Designing a minibinder against Methanobrevibacter smithii FAD synthase

The surface this minibinder covers on FAD synthase from Methanobrevibacter smithii combines a pocket formed by strands and loops with neighbouring helices rich in lysine and arginine. The binder, 87 residues long, meets it with three helices and an acidic loop. All structures and binding changes here are computed rather than measured, coming from a model that evaluates predicted interfaces.

Target sequence: MKKVMATGTFDLLHPGHGIYLNEAKKLGGEDAKLYVVIARDSTVEKRKRYPIVGEQQRLELIKMIKGVDEAYLGNENGDFLKIVEEINPDIIAIGADQRHDITKLQKAINKRGLKAKVERVKAYHNAELDSSCKIIKKIKKMDFKGKINDNCD

Starting binder: SEEEEIKAALSAQTDALFDESLDYAEKYPKSEGIKELFGKMVLMDPYGAYDDDDDDEPTVEEYELSLKDAKEIVAKMKKIAAEIEAQ

Here is the predicted structure of the unmutated complex.
Amino acid sequence: MKKVMATGTFDLLHPGHGIYLNEAKKLGGEDAKLYVVIARDSTVEKRKRYPIVGEQQRLELIKMIKGVDEAYLGNENGDFLKIVEEINPDIIAIGADQRHDITKLQKAINKRGLKAKVERVKAYHNAELDSSCKIIKKIKKMDFKGKINDNCD
Amino acid sequence: SEEEEIKAALSAQTDALFDESLDYAEKYPKSEGIKELFGKMVLMDPYGAYDDDDDDEPTVEEYELSLKDAKEIVAKMKKIAAEIEAQ
């Protein structure tokens, strides 16, 4: 049984997120356990706009995704290697089109004395709205003709 | 291009700080503060471990932010190291 760790923000959920998680779990084989670490709001705000969906809701939604065995928020202090140490995964999955520096990440993991191997997931299917960016761009282009109540209480 | 040269120069500085942070982690293995700071250093890559968007190449500004954050981490490591050596 292999532990696979996957990471992400998972702000506006879309099928690309589900495919990524399914492909990540496959890296560990038939008996794999998938552990998902979701970025905290504070982690994301430094690099991009604030997430649209707050971290607790993002966590709750990921826990409901088929194939996810466990899910956690990242550390408040941003210590990524501590999370890796605590989960103690066999594999850290990186998305097929994520540009993350695999070599540098693997070096840091090895230096901490951790066993995890950084692996890129297989290619996955495209969908029309398969990124948070595409969803936001579509919303910005839509003409709702006053059919959206600015007060959704 | 000129933009790519700027990004390469910023990346090289961040990579050097990553290597310096690794040296601190090796020299002070019993320091929980330095260990924690090194664990944060992994996220100073402009692409980031939590990047699950299909965005294009990171901007010059994102490279600059990563460098700024890396400098702050190494500065904190230097401070802790100095405190250890003063004991």

Binder helix 1 lies along target K104, K107, A108 and K111, and helix 2 crosses the target stretch from N77 to L81. The loop that follows places binder Y50 and D52 near target G8 and T9, while helix 3 meets target K46 and R47. Each candidate carries substitutions in the binder and is compared with the parent, the best design so far.

The first candidate, K40L/Y50F, has lower predicted affinity than the starting design. Binder K40 lies against target N77, G78 and D79, whereas leucine reaches only G78. F50 keeps most of the tyrosine's contacts but loses target F80. Removing a positive charge beside an aspartate may be costly, though this pair cannot separate the two effects.

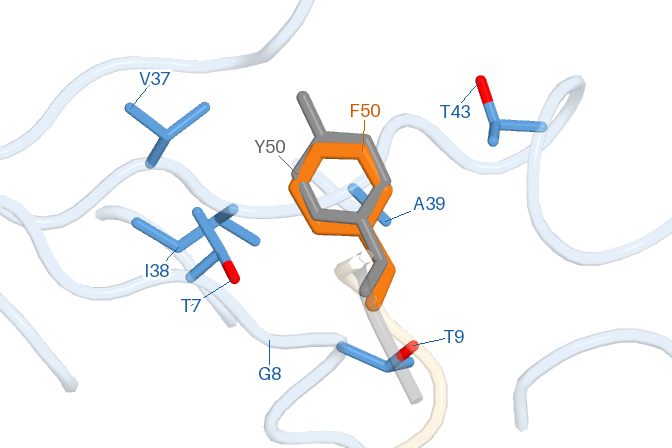
Y50F among target T7, G8, T9, V37, I38, A39 and T43, with the old side chain gray, the new one orange and target residues blue. Here and below, any dashes link polar atoms that lie close in one sampled model; the text counts only contacts that most of the models share.

With L22K/L65R, predicted affinity decreases sharply. In the parent, L22 rests on target K107 and K111, and L65 on target K46 and R47. Leucine can cover the hydrocarbon stems of these basic residues, whereas new positive charges probably repel their tips. The candidate cannot be placed reliably on the target, so its contacts are unknown.

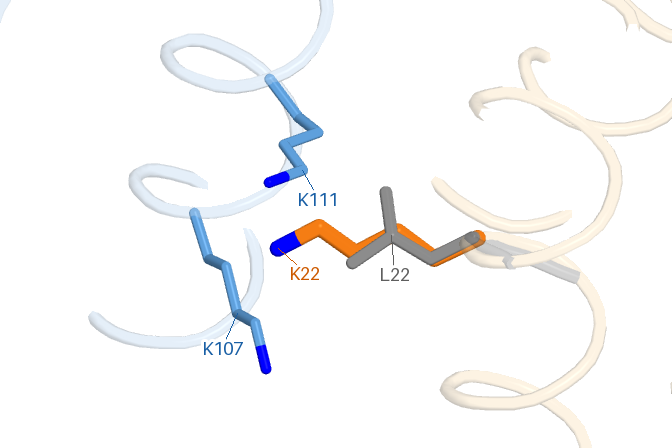
L22K near target K107 and K111, with the candidate laid onto the parent's pose.

F18L/Y47S leaves predicted affinity about the same. Binder L18 still meets target K104 but no longer A108, and S47 only grazes target R99 and H100. Neither aromatic ring seems essential, and the starting design remains the parent.

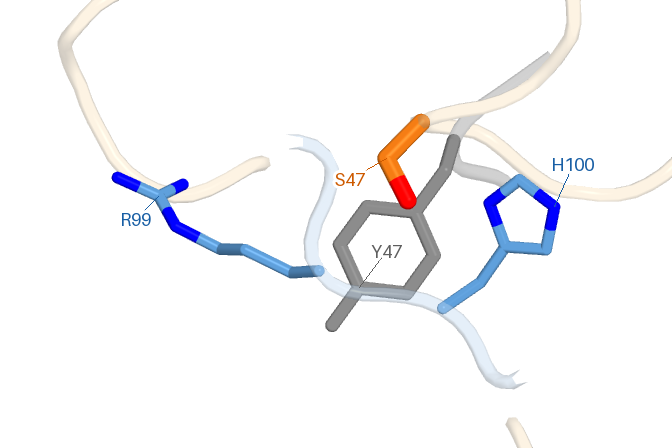
Y47S beside target R99 and H100.

Predicted affinity increases with D54P. The aspartate has no lasting target contact, while proline sits against target D97 and makes a backbone hydrogen bond to target R99. Binder D52 also settles against target H17. Proline restricts the backbone and may hold the loop in a suitable shape. This candidate becomes the parent.

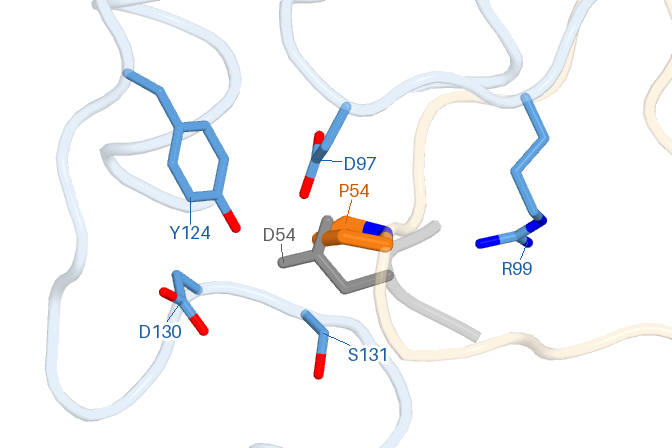
D54P with target D97, R99, Y124, D130 and S131.

Next door, D55P makes little difference to predicted affinity and is not kept. Binder D55 has a hydrogen bond to target S131 and a salt bridge with K134, but also lies near the like charge of target D130. Proline gives up favorable and unfavorable contacts together, and these may cancel.

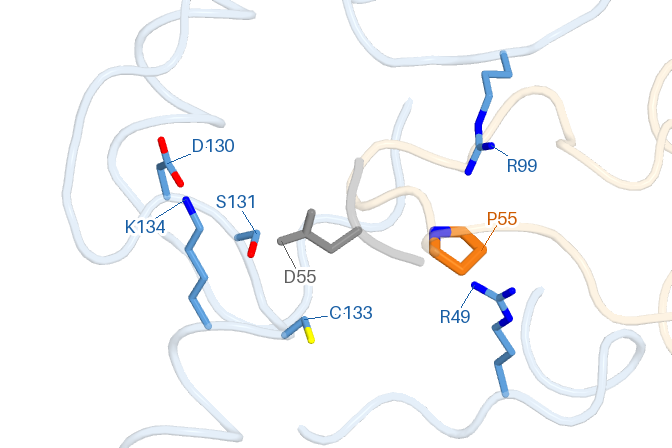
D55P with target R49, R99, D130, S131 and K134.

For Y47F, predicted affinity is essentially unchanged. Tyrosine leans on target R99, and phenylalanine only brushes it. The hydroxyl appears to contribute little, and the parent stays as it is.

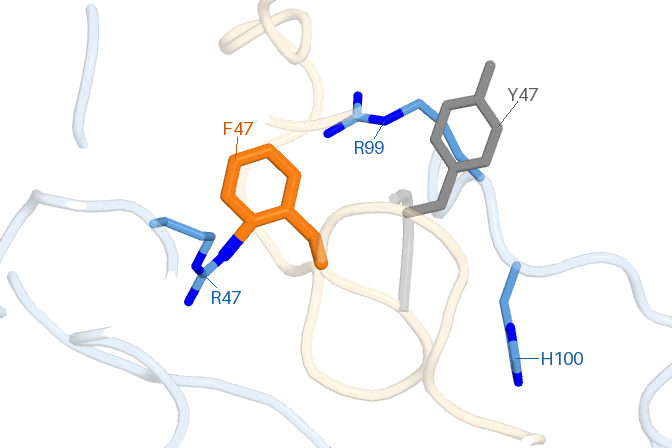
Y47F near target R47, R99 and H100.

V42Q gives much lower predicted affinity. Valine makes a nonpolar contact with target L81, while glutamine hydrogen-bonds to target D79 instead. The binder shifts, losing contacts from its L22 and E26 to target K107 and K111, respectively. A new hydrogen bond apparently cannot replace the hydrophobic fit that seats helix 2.

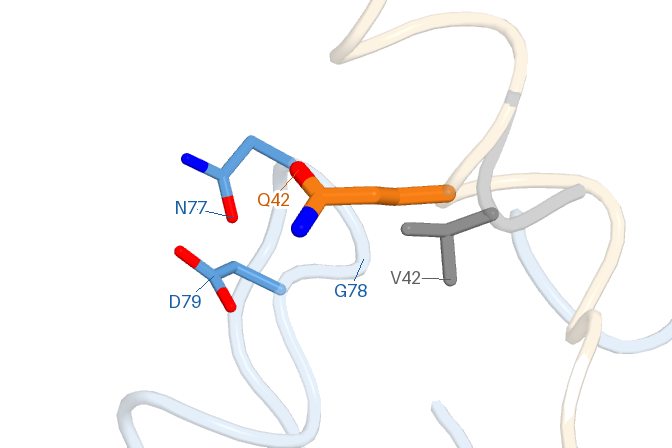
V42Q near target N77, G78 and D79, with the parent laid onto the new pose.

Predicted affinity decreases steeply with E57W. Glutamate forms a salt bridge with target R99; tryptophan lies against the same arginine without balancing its charge. Binder Y47 loses its contact there too, and binder E36 and K40 leave target D79. New contacts, including a bridge from binder D45 to R99, do not seem to compensate.

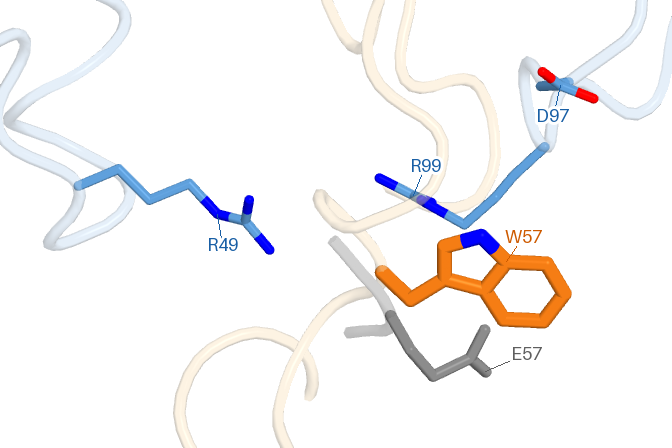
E57W with target R49, D97 and R99.

In E26M/Y47F, predicted affinity is far lower. Methionine still touches target K111 but cannot form the glutamate's salt bridge. Binder F47 moves to target K104 and L105, and binder E57 loses its bridge with target R99. Since Y47F alone is neutral, the cost probably comes from E26M or from the combination.

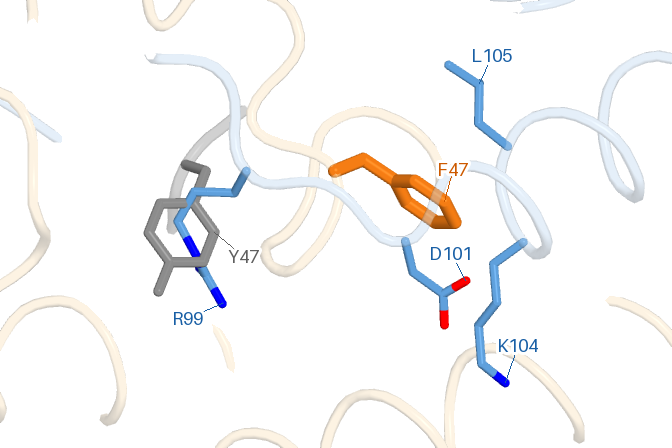
Y47F with target R99, D101, K104 and L105, with the parent laid onto the new pose.

F18L/D52S decreases predicted affinity. Binder D52 hydrogen-bonds to target H17 and to the backbone of target T9 and F10, an arrangement well suited to a carboxylate. The shorter serine makes none of these bonds. Binder L18 again loses target A108, but that was tolerated alongside Y47S, so D52S is the likelier cause.

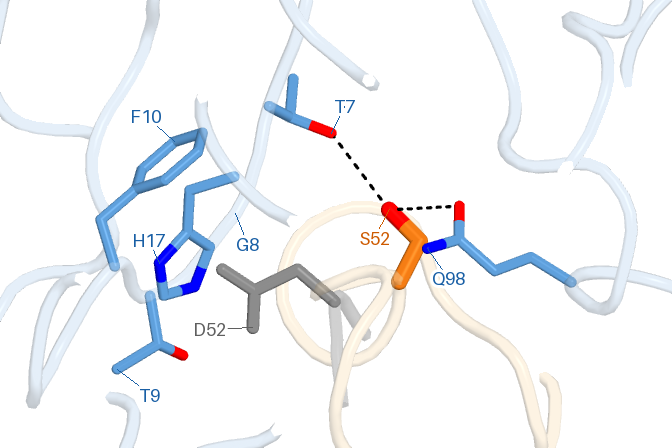
D52S among target T7, G8, T9, F10, H17 and Q98.

On its own, Y50F holds predicted affinity level and is not carried forward. Phenylalanine fills the same pocket, this time retaining target F80, and keeps the backbone bonds to target T9. The hydroxyl thus looks dispensable. This points toward K40L as the problem in the first candidate, although the parents differ.

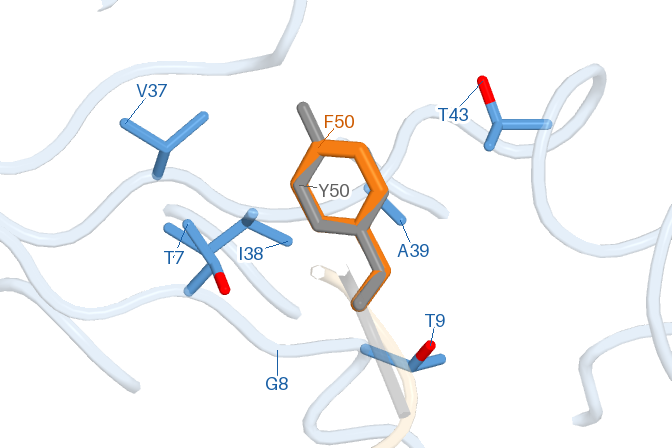
Y50F surrounded by target T7, G8, T9, V37, I38, A39 and T43.

Y47E/D69K roughly matches the parent in predicted affinity. Binder E47 stays on target R99 and adds a bond between its backbone and that of target H100. K69 loses the aspartate's salt bridge with target R47 and approaches the positive target K46. A gain may offset a loss here, and neither substitution is kept.

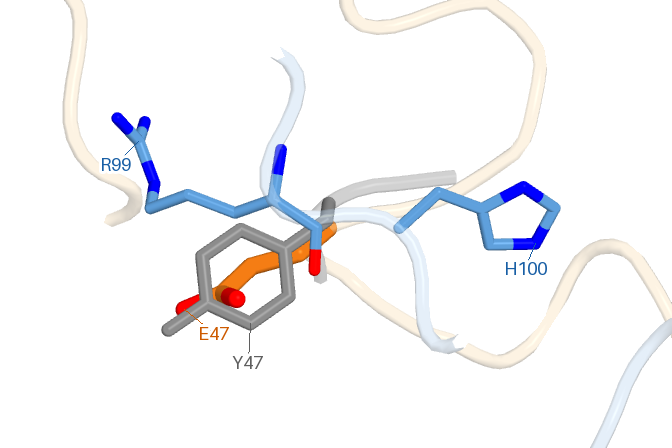
Y47E beside target R99 and H100.

Predicted affinity hardly moves with K35N. Asparagine removes a positive charge near target R112 but also the lysine's packing against it. The backbone hydrogen bond to R112 survives, which may explain the tolerance. The parent retains lysine.

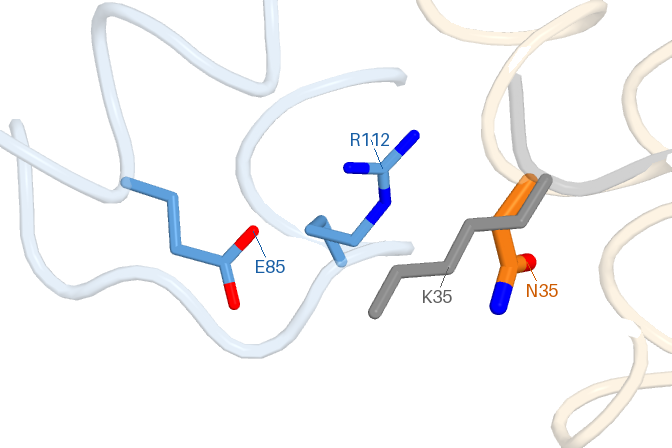
K35N with target E85 and R112.

E62D/L65P brings no appreciable change in predicted affinity and is set aside. In this parent, both positions only skim the target stretch from K46 to K48, and their replacements do likewise. Proline usually disturbs a helix, but no penalty is evident at this lightly engaged edge.

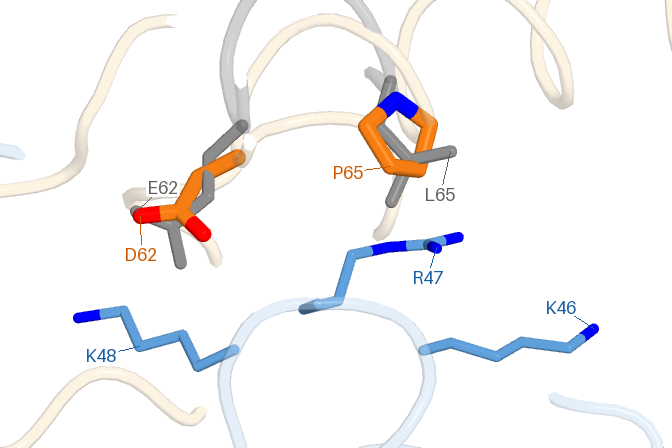
E62D/L65P near target K46, R47 and K48.

With F38L, predicted affinity is higher. Leucine preserves the contacts with target L81 and A108 and adds target K111, while binder L22 now reaches A108 too. The smaller, branched side chain may let the two binder helices fit more closely against the target. F38L joins D54P in the parent.

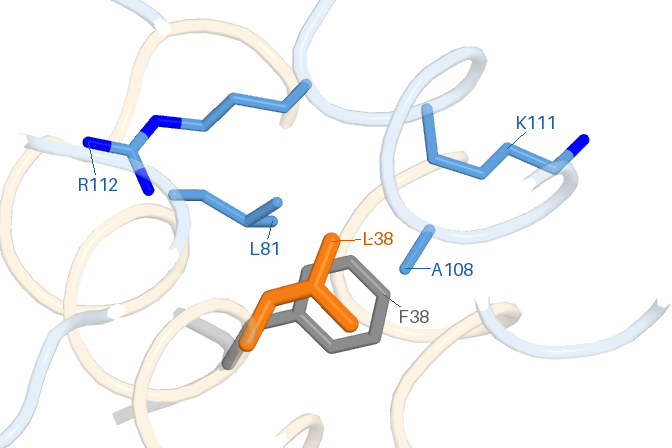
F38L among target L81, A108, K111 and R112.

D51N/E62Q has about the same predicted affinity as this new parent and is not retained. N51 loses a backbone hydrogen bond to target Q98. Q62 trades a salt bridge with target R49 for packing against target R47 and K48 and a hydrogen bond to the K48 backbone. These exchanges plausibly balance.

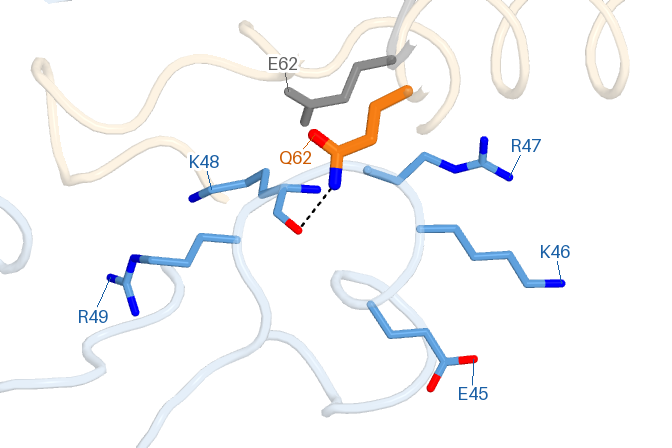
E62Q alongside target E45, K46, R47, K48 and R49.

Predicted affinity is lower for E36D. Glutamate rests against target D79, whereas the shorter aspartate brings its negative charge close to that residue. It gains a salt bridge with target R112, but the repulsion, perhaps with aspartate's poorer fit to a helix, seems to outweigh this. Conserving a charge does not conserve its position.

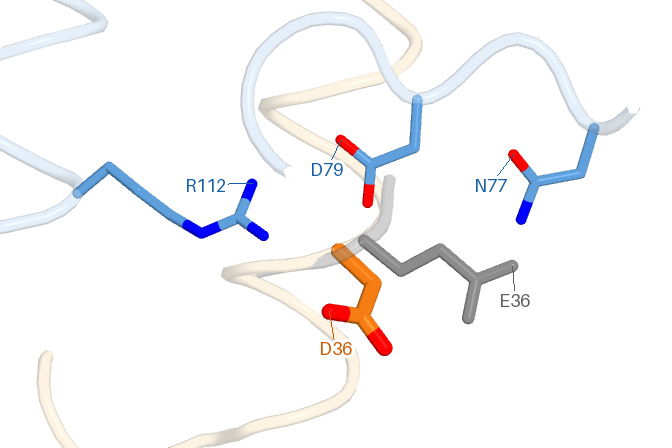
E36D with target N77, D79 and R112.

G39Y causes a large decrease in predicted affinity. Glycine lets helix 2 approach closely enough to hydrogen-bond, backbone to backbone, with target F80. Tyrosine contacts target L81 and R112, but that bond disappears, and binder L22 and E26 lose packing on the target helix carrying K111. There is probably no room for a ring without disturbing the interface.

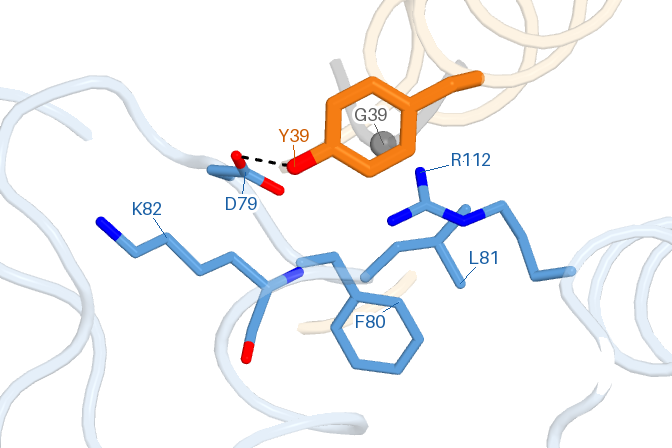
G39Y with target D79, F80, L81, K82 and R112.

For M44V/A49P, predicted affinity increases. Methionine scarcely reaches target R47, while V44 makes a backbone hydrogen bond to it. P49 keeps alanine's contacts with target T7, F80 and Q98 and adds H100. Nearby, binder D45 and D51 gain salt bridges with target K104 and R99, respectively. Proline may again steady the loop, but neither substitution is tested alone. Both are carried forward.

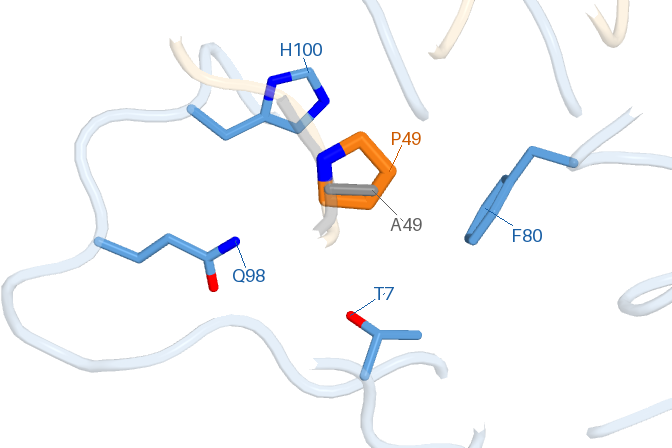
A49P among target T7, F80, Q98 and H100.

The best design overall is F38L/M44V/A49P/D54P. Its predicted affinity is far higher than that of the starting design, and its interface is modelled with confidence.

Final binder: SEEEEIKAALSAQTDALFDESLDYAEKYPKSEGIKELLGKMVLVDPYGPYDDDPDDEPTVEEYELSLKDAKEIVAKMKKIAAEIEAQ

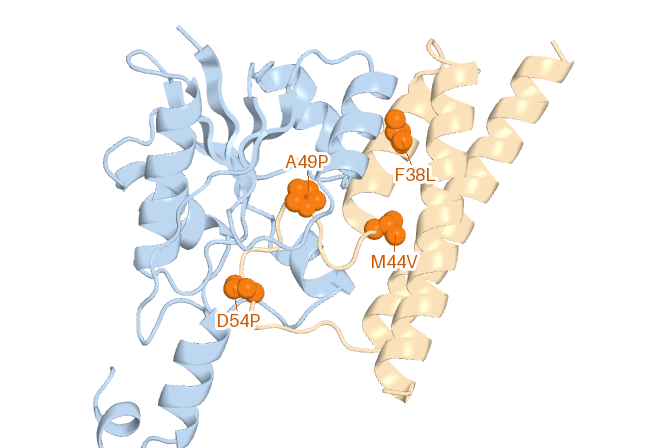
The final complex, with the target pale blue, the binder pale orange and the side chains of F38L/M44V/A49P/D54P as orange spheres.

Along the binder helices, the predictions favor compact nonpolar side chains: leucines at 22 and 38 against target A108 and the neighbouring lysine stems, and valine at 42 against target L81. They favor glycine at 39 for a close backbone approach to target F80, and glutamate over aspartate at 36. Binder E26 and K40 also seem worth keeping, although that evidence comes from paired substitutions.

In the binder loop, the predictions favor proline at 54, proline at 49 together with valine at the preceding helix end, glutamate at 57 facing target R99, and probably aspartate at 52 facing target T9, F10 and H17. Either tyrosine or phenylalanine fills the pocket from position 50. Binder positions 35, 47, 55 and 62 appear more permissive. The changes to avoid are those predicted to weaken binding: bulk at 39 or 57, polar glutamine at 42, and positive charges introduced together at 22 and 65, where the target is already basic.